Target, the bacterial 3-hydroxyacyl-[acyl-carrier-protein] dehydratase FabZ: MFDINEIKDILPHRYPFLLIDRILEFEEKERVVGLKNVTVNEEFFNGHYPEHPVMPGVLIVETMAQIGGFVMMDSNEENKEQLPYFAGIDKARFRKPVVPGDQLRIEAEVLKLRGKIGKISATASVDGEVAAEAKLMFAMQDK

Starting design, a 71-residue minibinder: GEERRFLERALRNVQAMKLAILAANMHPDEDGDDDGDGGVSVVIRLSPADLRAYNALSDMEIALVQLLAQQ

Predicted structure:
């Protein structure tokens, strides 16, 4: 389990654009489970949509990307200056809307890892029901 | 200060552009789930040029975050 301070030691994202609140489960280079609490105070609700607050699907994908990038990051110092970059996105599917009060539980599993390139399957759920899923590819690059 | 507010606006614009790239590449997925969950299937497919643009904006985002940390 990783708290927000430990996540900030691994990912470069900062307030207000770090979307991961907690890492619940972590198996390096294999599997990660993270949480995003969706609150009424999220700025993206101001523009999406004033009368019907719905988390934009692209932000759900960004949250999956941050969590998927987390599983690609090495927790030791030998990879501390590498950053995950998108190498591709295969398929993203949005099954139900995500609204204020929801907690996104995102599970990401490494499907294939070859050198610095990884293919990851991510599933976002709310209350045990799938809200979104995607397959993401990352390339780790030195800064 | 005024510099911090400028950097914060710049950072939000970069994120908006990243989101715009993803949104512009959303397409209907005709191979939707046949389990009858009632959801609308949308696929995001990025061209190589759009991937490069998205990643360049990510570099700008990181740089702006670092500048804000110095304020």
């Amino acid at each position: 389990m990783f708290d927000i301070n430990e996540i900030k030691d691994i990912l470069p994202h900062r307030y207000p654009f770090l979307l991961i609140d907690r890492i619940l489960e972590f198996e390096e280079k294999e599997r990660v489970v993270g949480l995003k609490n969706v609150t009424v105070n999220e700025e993206f609700f101001n523009g999406h949509y004033p009368e019907h607050p719905v988390m934009p699907g692209v932000l759900i994908v960004e949250t999956m990307a941050q969590i998927g990038g987390f599983v690609m990051m090495d927790s030791n110092e030998e990879n501390k200056e590498q950053l995950p970059y998108f190498a591709g996105i295969d398929k993203a599917r949005f099954r139900k809307p995500v609204v204020p009060g929801d907690q996104l539980r995102i599970e990401a599993e490494v499907l294939k890892l070859r050198g610095k390139i990884g293919k990851i399957s991510a599933t976002a759920s709310v209350d045990g029901e799938v809200a979104a899923e995607a397959k993401l590819m990352f390339a780790m690059q030195d800064k | 200060g005024e510099e911090r507010r400028f950097l914060e606006r710049a950072l939000r614009n970069v994120q908006a552009m990243k989101l715009a790239i993803l949104a512009a590449n959303m397409h209907p997925d005709e191979d939707g789930d046949d389990d009858g969950d009632g959801g609308v299937s949308v696929v995001i497919r990025l061209s190589p040029a759009d991937l490069r643009a998205y990643n360049a904006l990510s570099d700008m985002e990181i740089a702006l975050v670092q500048l804000l940390a110095q304020q």

The target site combines a hydrophobic patch (Phe17, Val58, Leu59) beside acidic Glu62, a loop around Pro12, and an extended stretch from Tyr85 to Arg95. The binder meets it with two helices, two strands and an acidic loop. All structures and outcomes here come from comparing computed predictions, not from measurements.

## Position 51

Problem: What is the effect on binding of alanine in place of Leu51?

Solution: Neutral, as predicted. Leucine, in the binder's second helix, rests against target Phe86 and Ala87, while alanine makes no lasting contact. That packing seems dispensable, and the starting design stays.

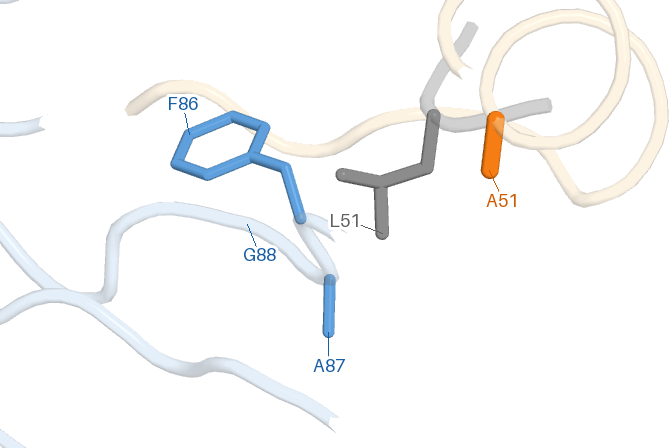
Alanine (orange) in place of Leu51 (gray), with target Phe86, Ala87 and Gly88 (blue). Dashes in these pictures mark polar contacts in a single prediction; the discussion ignores those that don't recur across predictions.

## Positions 22, 35, 42 and 51

Problem: Is the binder improved by lysine in place of Leu22, histidine in place of Asp35, tyrosine in place of Val42 and phenylalanine in place of Leu51?

Solution: It appears so in the prediction, and all four carry forward. In the first helix, Lys22 trades leucine's contact with target Val58 for a salt bridge to target Glu62 and packing against Phe86. In the second strand, Tyr42 keeps valine's contact with target Phe94 and adds backbone hydrogen bonds to Lys91 and Ala92. Loop position 35 stays out of contact, and position 51 loses its packing.

Elsewhere, the first helix gains contacts with the target's Pro12 loop, while binder Arg12 and Asp29 lose salt bridges and Tyr54 loses its hydrogen bond to target Glu62. No single substitution can take the credit.

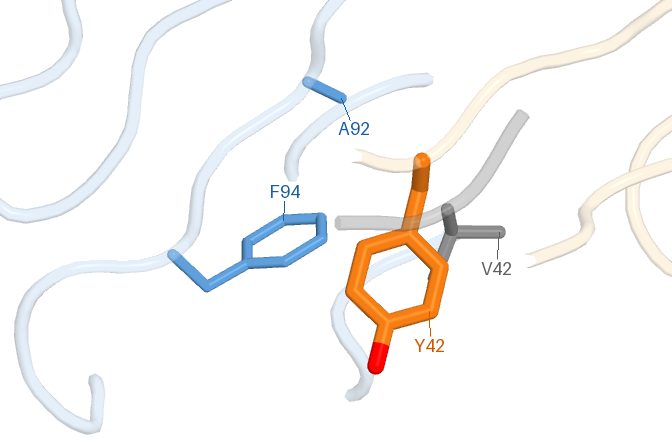
Tyrosine in place of Val42, with the old binder laid onto the new pose, beside target Ala92 and Phe94.

## Position 42

Problem: In which direction does phenylalanine in place of Tyr42 push binding?

Solution: Sharply downward, by prediction. Tyrosine bonds through its backbone to target Lys91 and Ala92 and leans on Phe94, but the mutant cannot be placed reliably. Only the hydroxyl is removed, so it seems to matter, though these contacts do not show why.

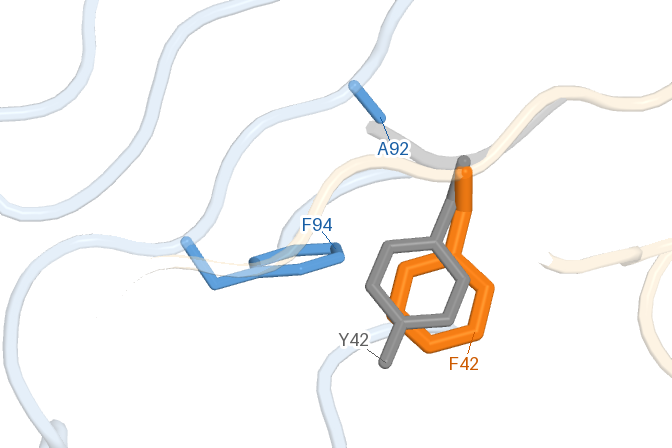
Phenylalanine in place of Tyr42, with target Ala92 and Phe94.

## Position 61

Problem: What does methionine in place of Glu61 do to affinity?

Solution: It raises predicted affinity and is kept. Glutamate, in the second helix, touches target Pro12, and methionine reaches His13 as well. A flexible, uncharged side chain probably suits the nonpolar proline ring better.

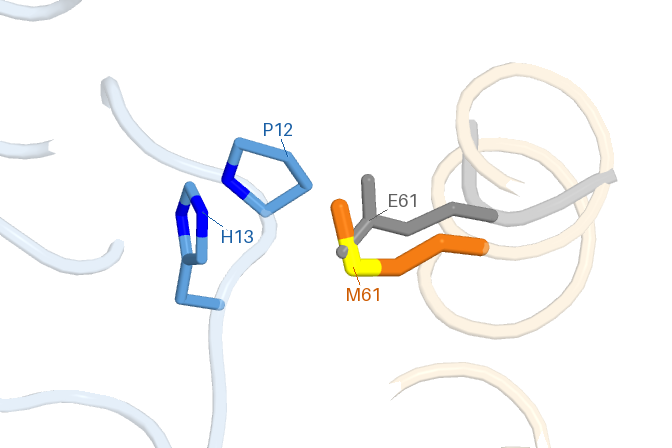
Methionine in place of Glu61, with target Pro12 and His13.

## Position 16

Problem: Is the mutant with glycine in place of Ala16 an improvement over the best design so far?

Solution: Yes, a predicted improvement, and it carries forward. Alanine, in the first helix, presses against target Phe17, which glycine only grazes. The second strand also rearranges: backbone hydrogen bonds to target Lys91 and Ile89 give way to bonds from binder Val40 to target Phe94 and binder Ile44 to target Asp90. Removing the methyl group may let the binder settle differently.

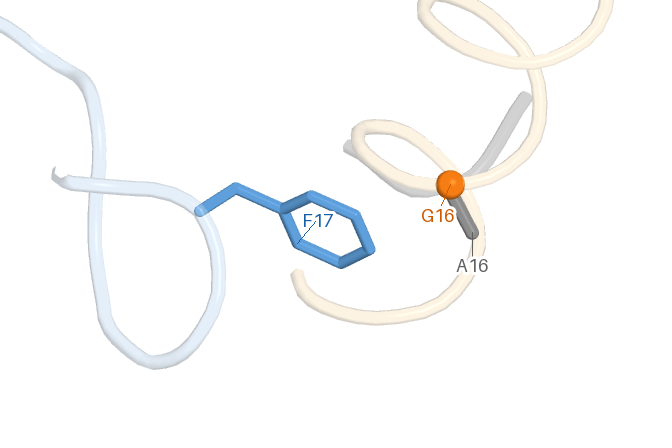
Glycine in place of Ala16, with target Phe17.

## Position 36

Problem: Is alanine in place of Gly36 expected to increase affinity?

Solution: No; little change is expected. Neither residue holds a contact with the target from this loop position, and glycine stays.

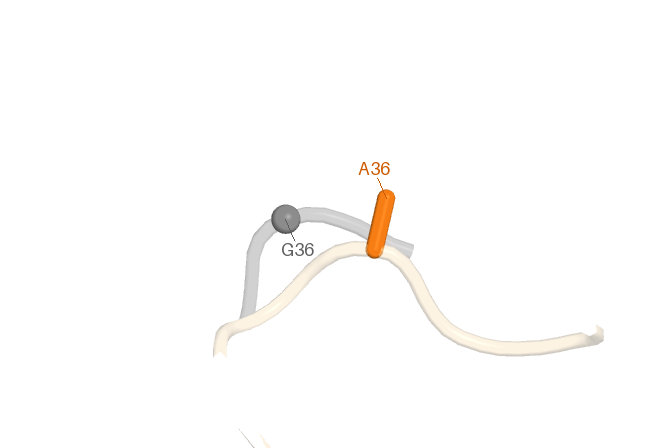
Alanine in place of Gly36, with no target residue close enough to draw.

## Position 66

Problem: What is the effect on binding of arginine in place of Gln66?

Solution: Negative, as computed. Glutamine, in the second helix, has no stable partner, while arginine brushes target Lys143, so like charges may repel. The strand bonds gained with Gly16 also disappear.

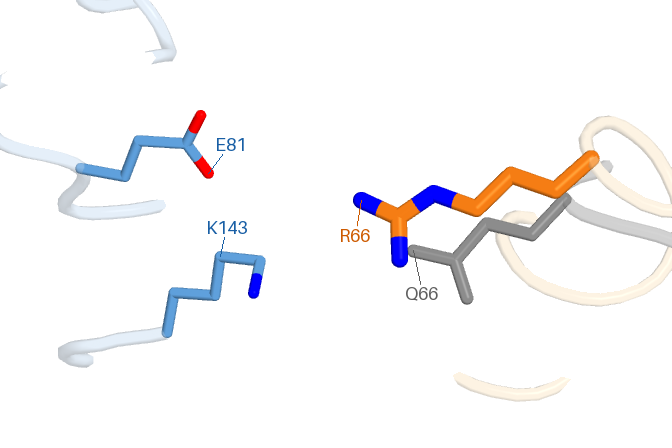
Arginine in place of Gln66, with target Glu81 and Lys143.

## Position 13

Problem: Is the binder improved by aspartate in place of Asn13?

Solution: It appears not; predicted binding is about the same. Neither side chain engages the target from this first-helix position, which may be why the charge is tolerated. Asparagine stays.

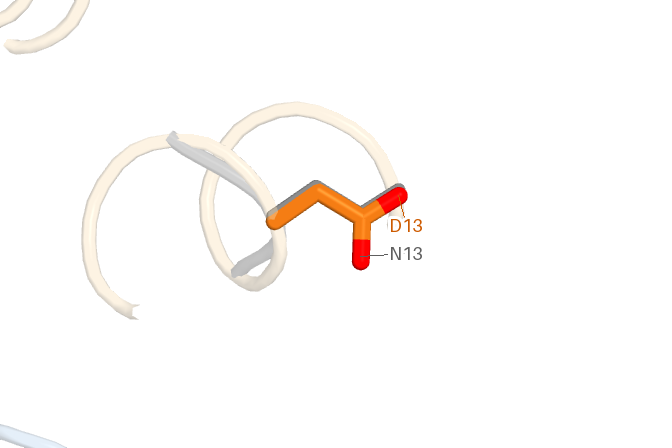
Aspartate in place of Asn13, with no target residue close enough to draw.

## Positions 39, 55, 62 and 66

Problem: In which direction do asparagine in place of Gly39, lysine in place of Asn55, methionine in place of Ile62 and glutamate in place of Gln66 push binding?

Solution: Steeply downward, in the prediction. Beforehand, loop residue Gly39 skims target Arg93 to Arg95. In the second helix, Asn55 grazes target Tyr85 and Phe86, Ile62 sits against target Pro12 and Leu83, and the binder's Gln66 is free. The mutant finds no dependable placement, and the blame cannot be divided among the four.

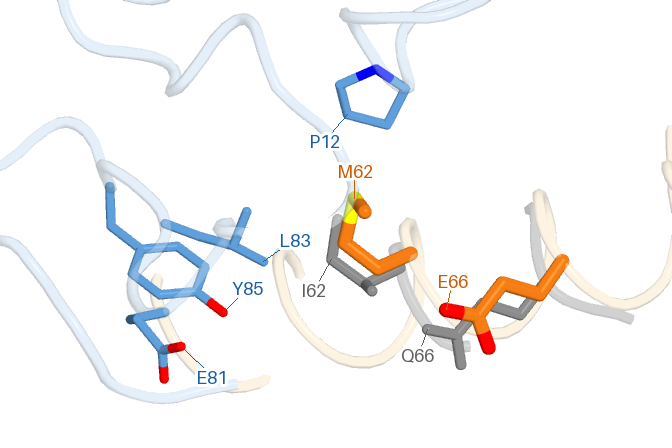
Methionine in place of Ile62 and glutamate in place of Gln66, with target Pro12, Glu81, Leu83 and Tyr85.

## Position 37

Problem: What does alanine in place of Asp37 do to affinity?

Solution: It leaves modelled affinity about unchanged, so aspartate stays. Salt bridges to target Arg93 and Arg95 shrink to a faint touch on Arg95. Binder Asp34 now contacts target Arg93, so the acidic loop may compensate.

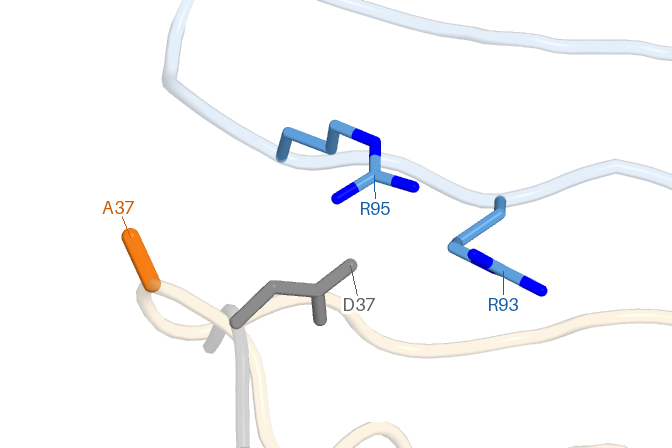
Alanine in place of Asp37, with target Arg93 and Arg95.

## Position 30

Problem: Does proline in place of Glu30 improve on the best design so far?

Solution: No, it is predicted to be on par and is not kept. Neither residue steadily contacts the target, and the loop seems to accept proline's rigidity.

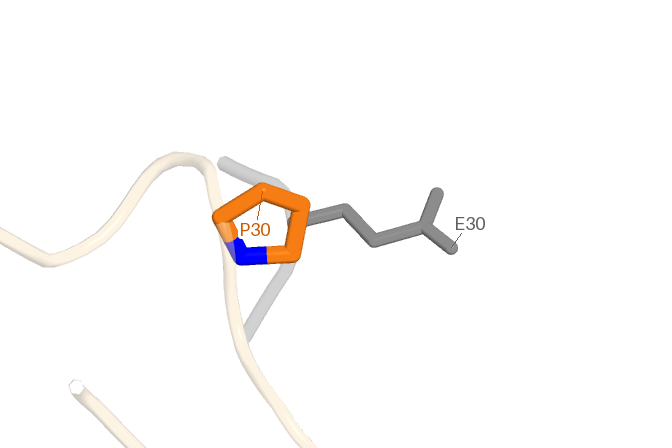
Proline in place of Glu30, with no target residue close enough to draw.

## Position 54

Problem: Is asparagine in place of Tyr54 expected to increase affinity?

Solution: No; a large decrease is expected. Tyrosine, in the second helix, lies against target Phe86, and with asparagine no convincing complex emerges. A short polar side chain probably cannot replace that aromatic packing.

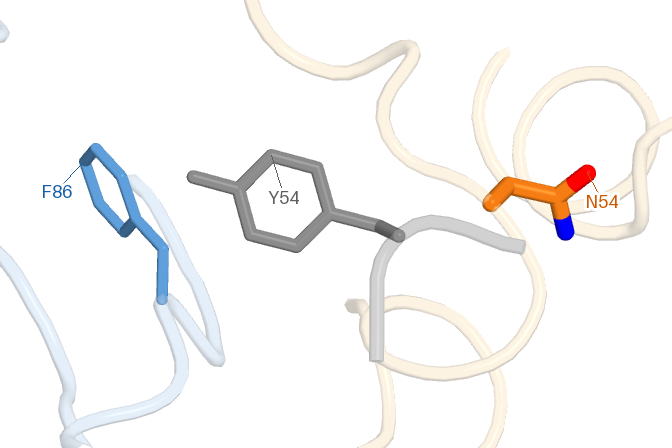
Asparagine in place of Tyr54, with target Phe86.

## Position 16 again

Problem: What is the effect on binding of tyrosine in place of Gly16?

Solution: Negative, by prediction. Where glycine only skims target Phe17, tyrosine meets target Pro16 and hydrogen-bonds to Glu43. Yet the strand bonds gained with glycine are lost, suggesting that bulk here disturbs the fit elsewhere.

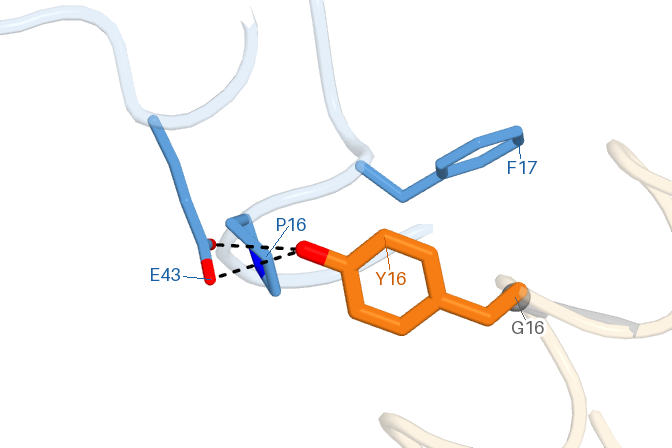
Tyrosine in place of Gly16, with target Pro16, Phe17 and Glu43.

## Position 19

Problem: Is the binder improved by isoleucine in place of Leu19?

Solution: It appears not; predicted binding worsens. Both reach target Phe17, Leu59 and Glu62 from the first helix, so the contacts do not explain it. Isoleucine branches nearer the backbone, which may suit the helix or the patch less well.

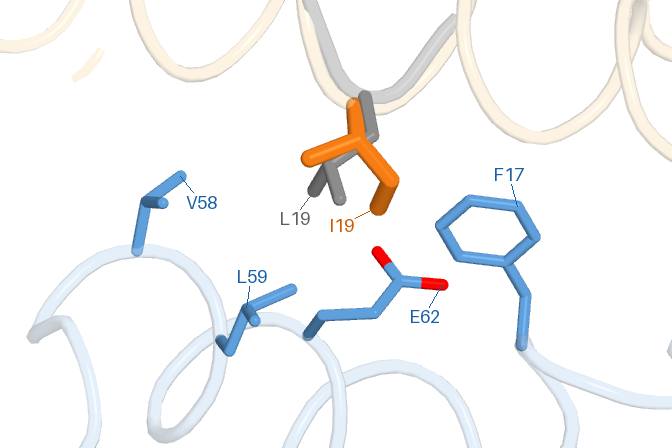
Isoleucine in place of Leu19, with target Phe17, Val58, Leu59 and Glu62.

## Position 39

Problem: In which direction does leucine in place of Gly39 push binding?

Solution: Downward, as modelled. Leucine turns glycine's light touch into packing against target Arg93 and Arg95, but the backbone bonds to target Phe94 and Asp90 are lost. Glycine's flexibility may help the loop lead into the second strand.

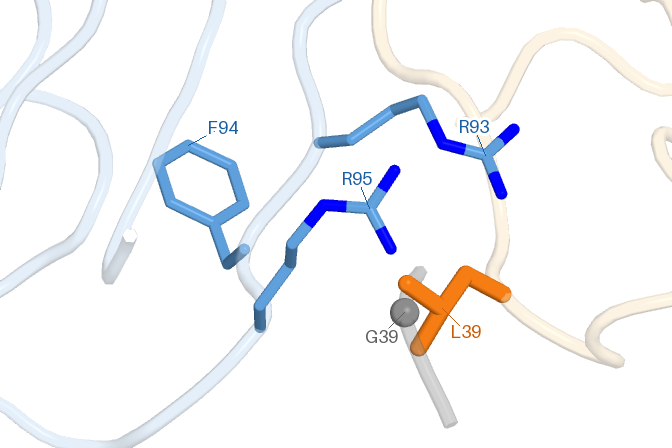
Leucine in place of Gly39, with target Arg93, Phe94 and Arg95.

## Position 45

Problem: What does glutamate in place of Arg45 do to affinity?

Solution: It leaves predicted affinity much the same. Arginine, in the second strand, brushes target Gly88 and Ile89, while glutamate rests on Ile89. Charge seems to matter little here, and arginine stays.

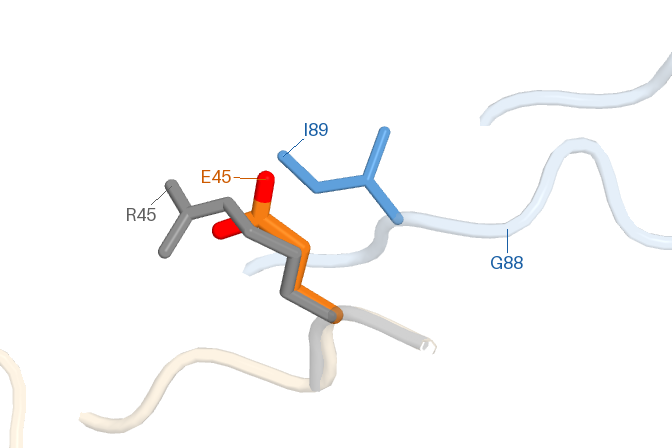
Glutamate in place of Arg45, with target Gly88 and Ile89.

## Position 40

Problem: Does leucine in place of Val40 improve on the best design so far?

Solution: No, it is computed to be on par, and valine stays. Both bond to target Phe94 through the strand's backbone, which probably explains the tolerance.

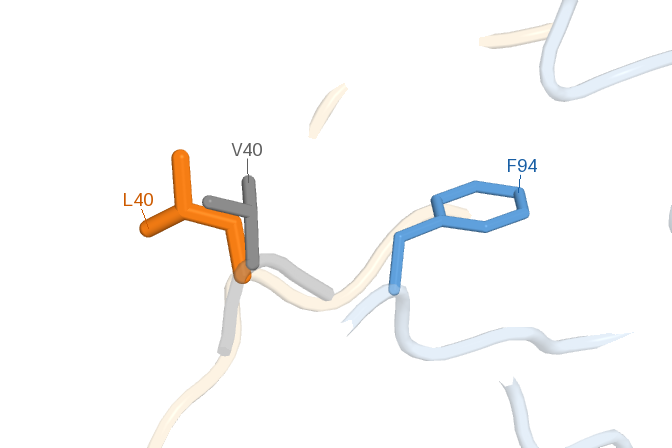
Leucine in place of Val40, with target Phe94.

## What the target wants

The best design overall: GEERRFLERALRNVQGMKLAIKAANMHPDEDGDDHGDGGVSYVIRLSPADFRAYNALSDMMIALVQLLAQQ

It carries Gly16, Lys22, His35, Tyr42, Phe51 and Met61. It is predicted to bind far better than the start, with a confidently modelled interface.

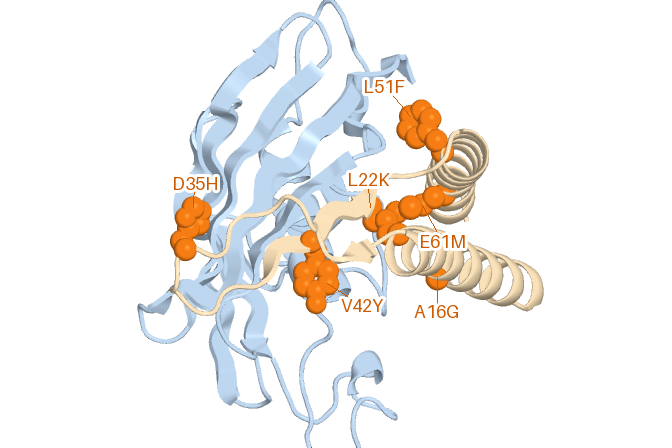
The final complex, with the target pale blue, the binder pale orange and side chains that differ from the start as orange spheres.

The predictions favor a binder strand that pairs its backbone with the target between Gly88 and Phe94, supported by aromatic packing: binder Tyr42 on target Phe94, and binder Tyr54 on target Phe86. They also favor leucine at 19 on the hydrophobic patch, methionine at 61 beside target Pro12, and glycine at 16 and 39. Lysine at 22 complements target Glu62, though it is never tested alone. The single substitutions tried at binder positions 13, 30, 36, 37, 40, 45 and 51 make little difference.

They disfavor removing the hydroxyl at 42, a small polar residue at 54, isoleucine at 19, arginine at 66, and bulk at 16 or 39, where new side-chain contacts appear to come at the expense of the favored strand pairing.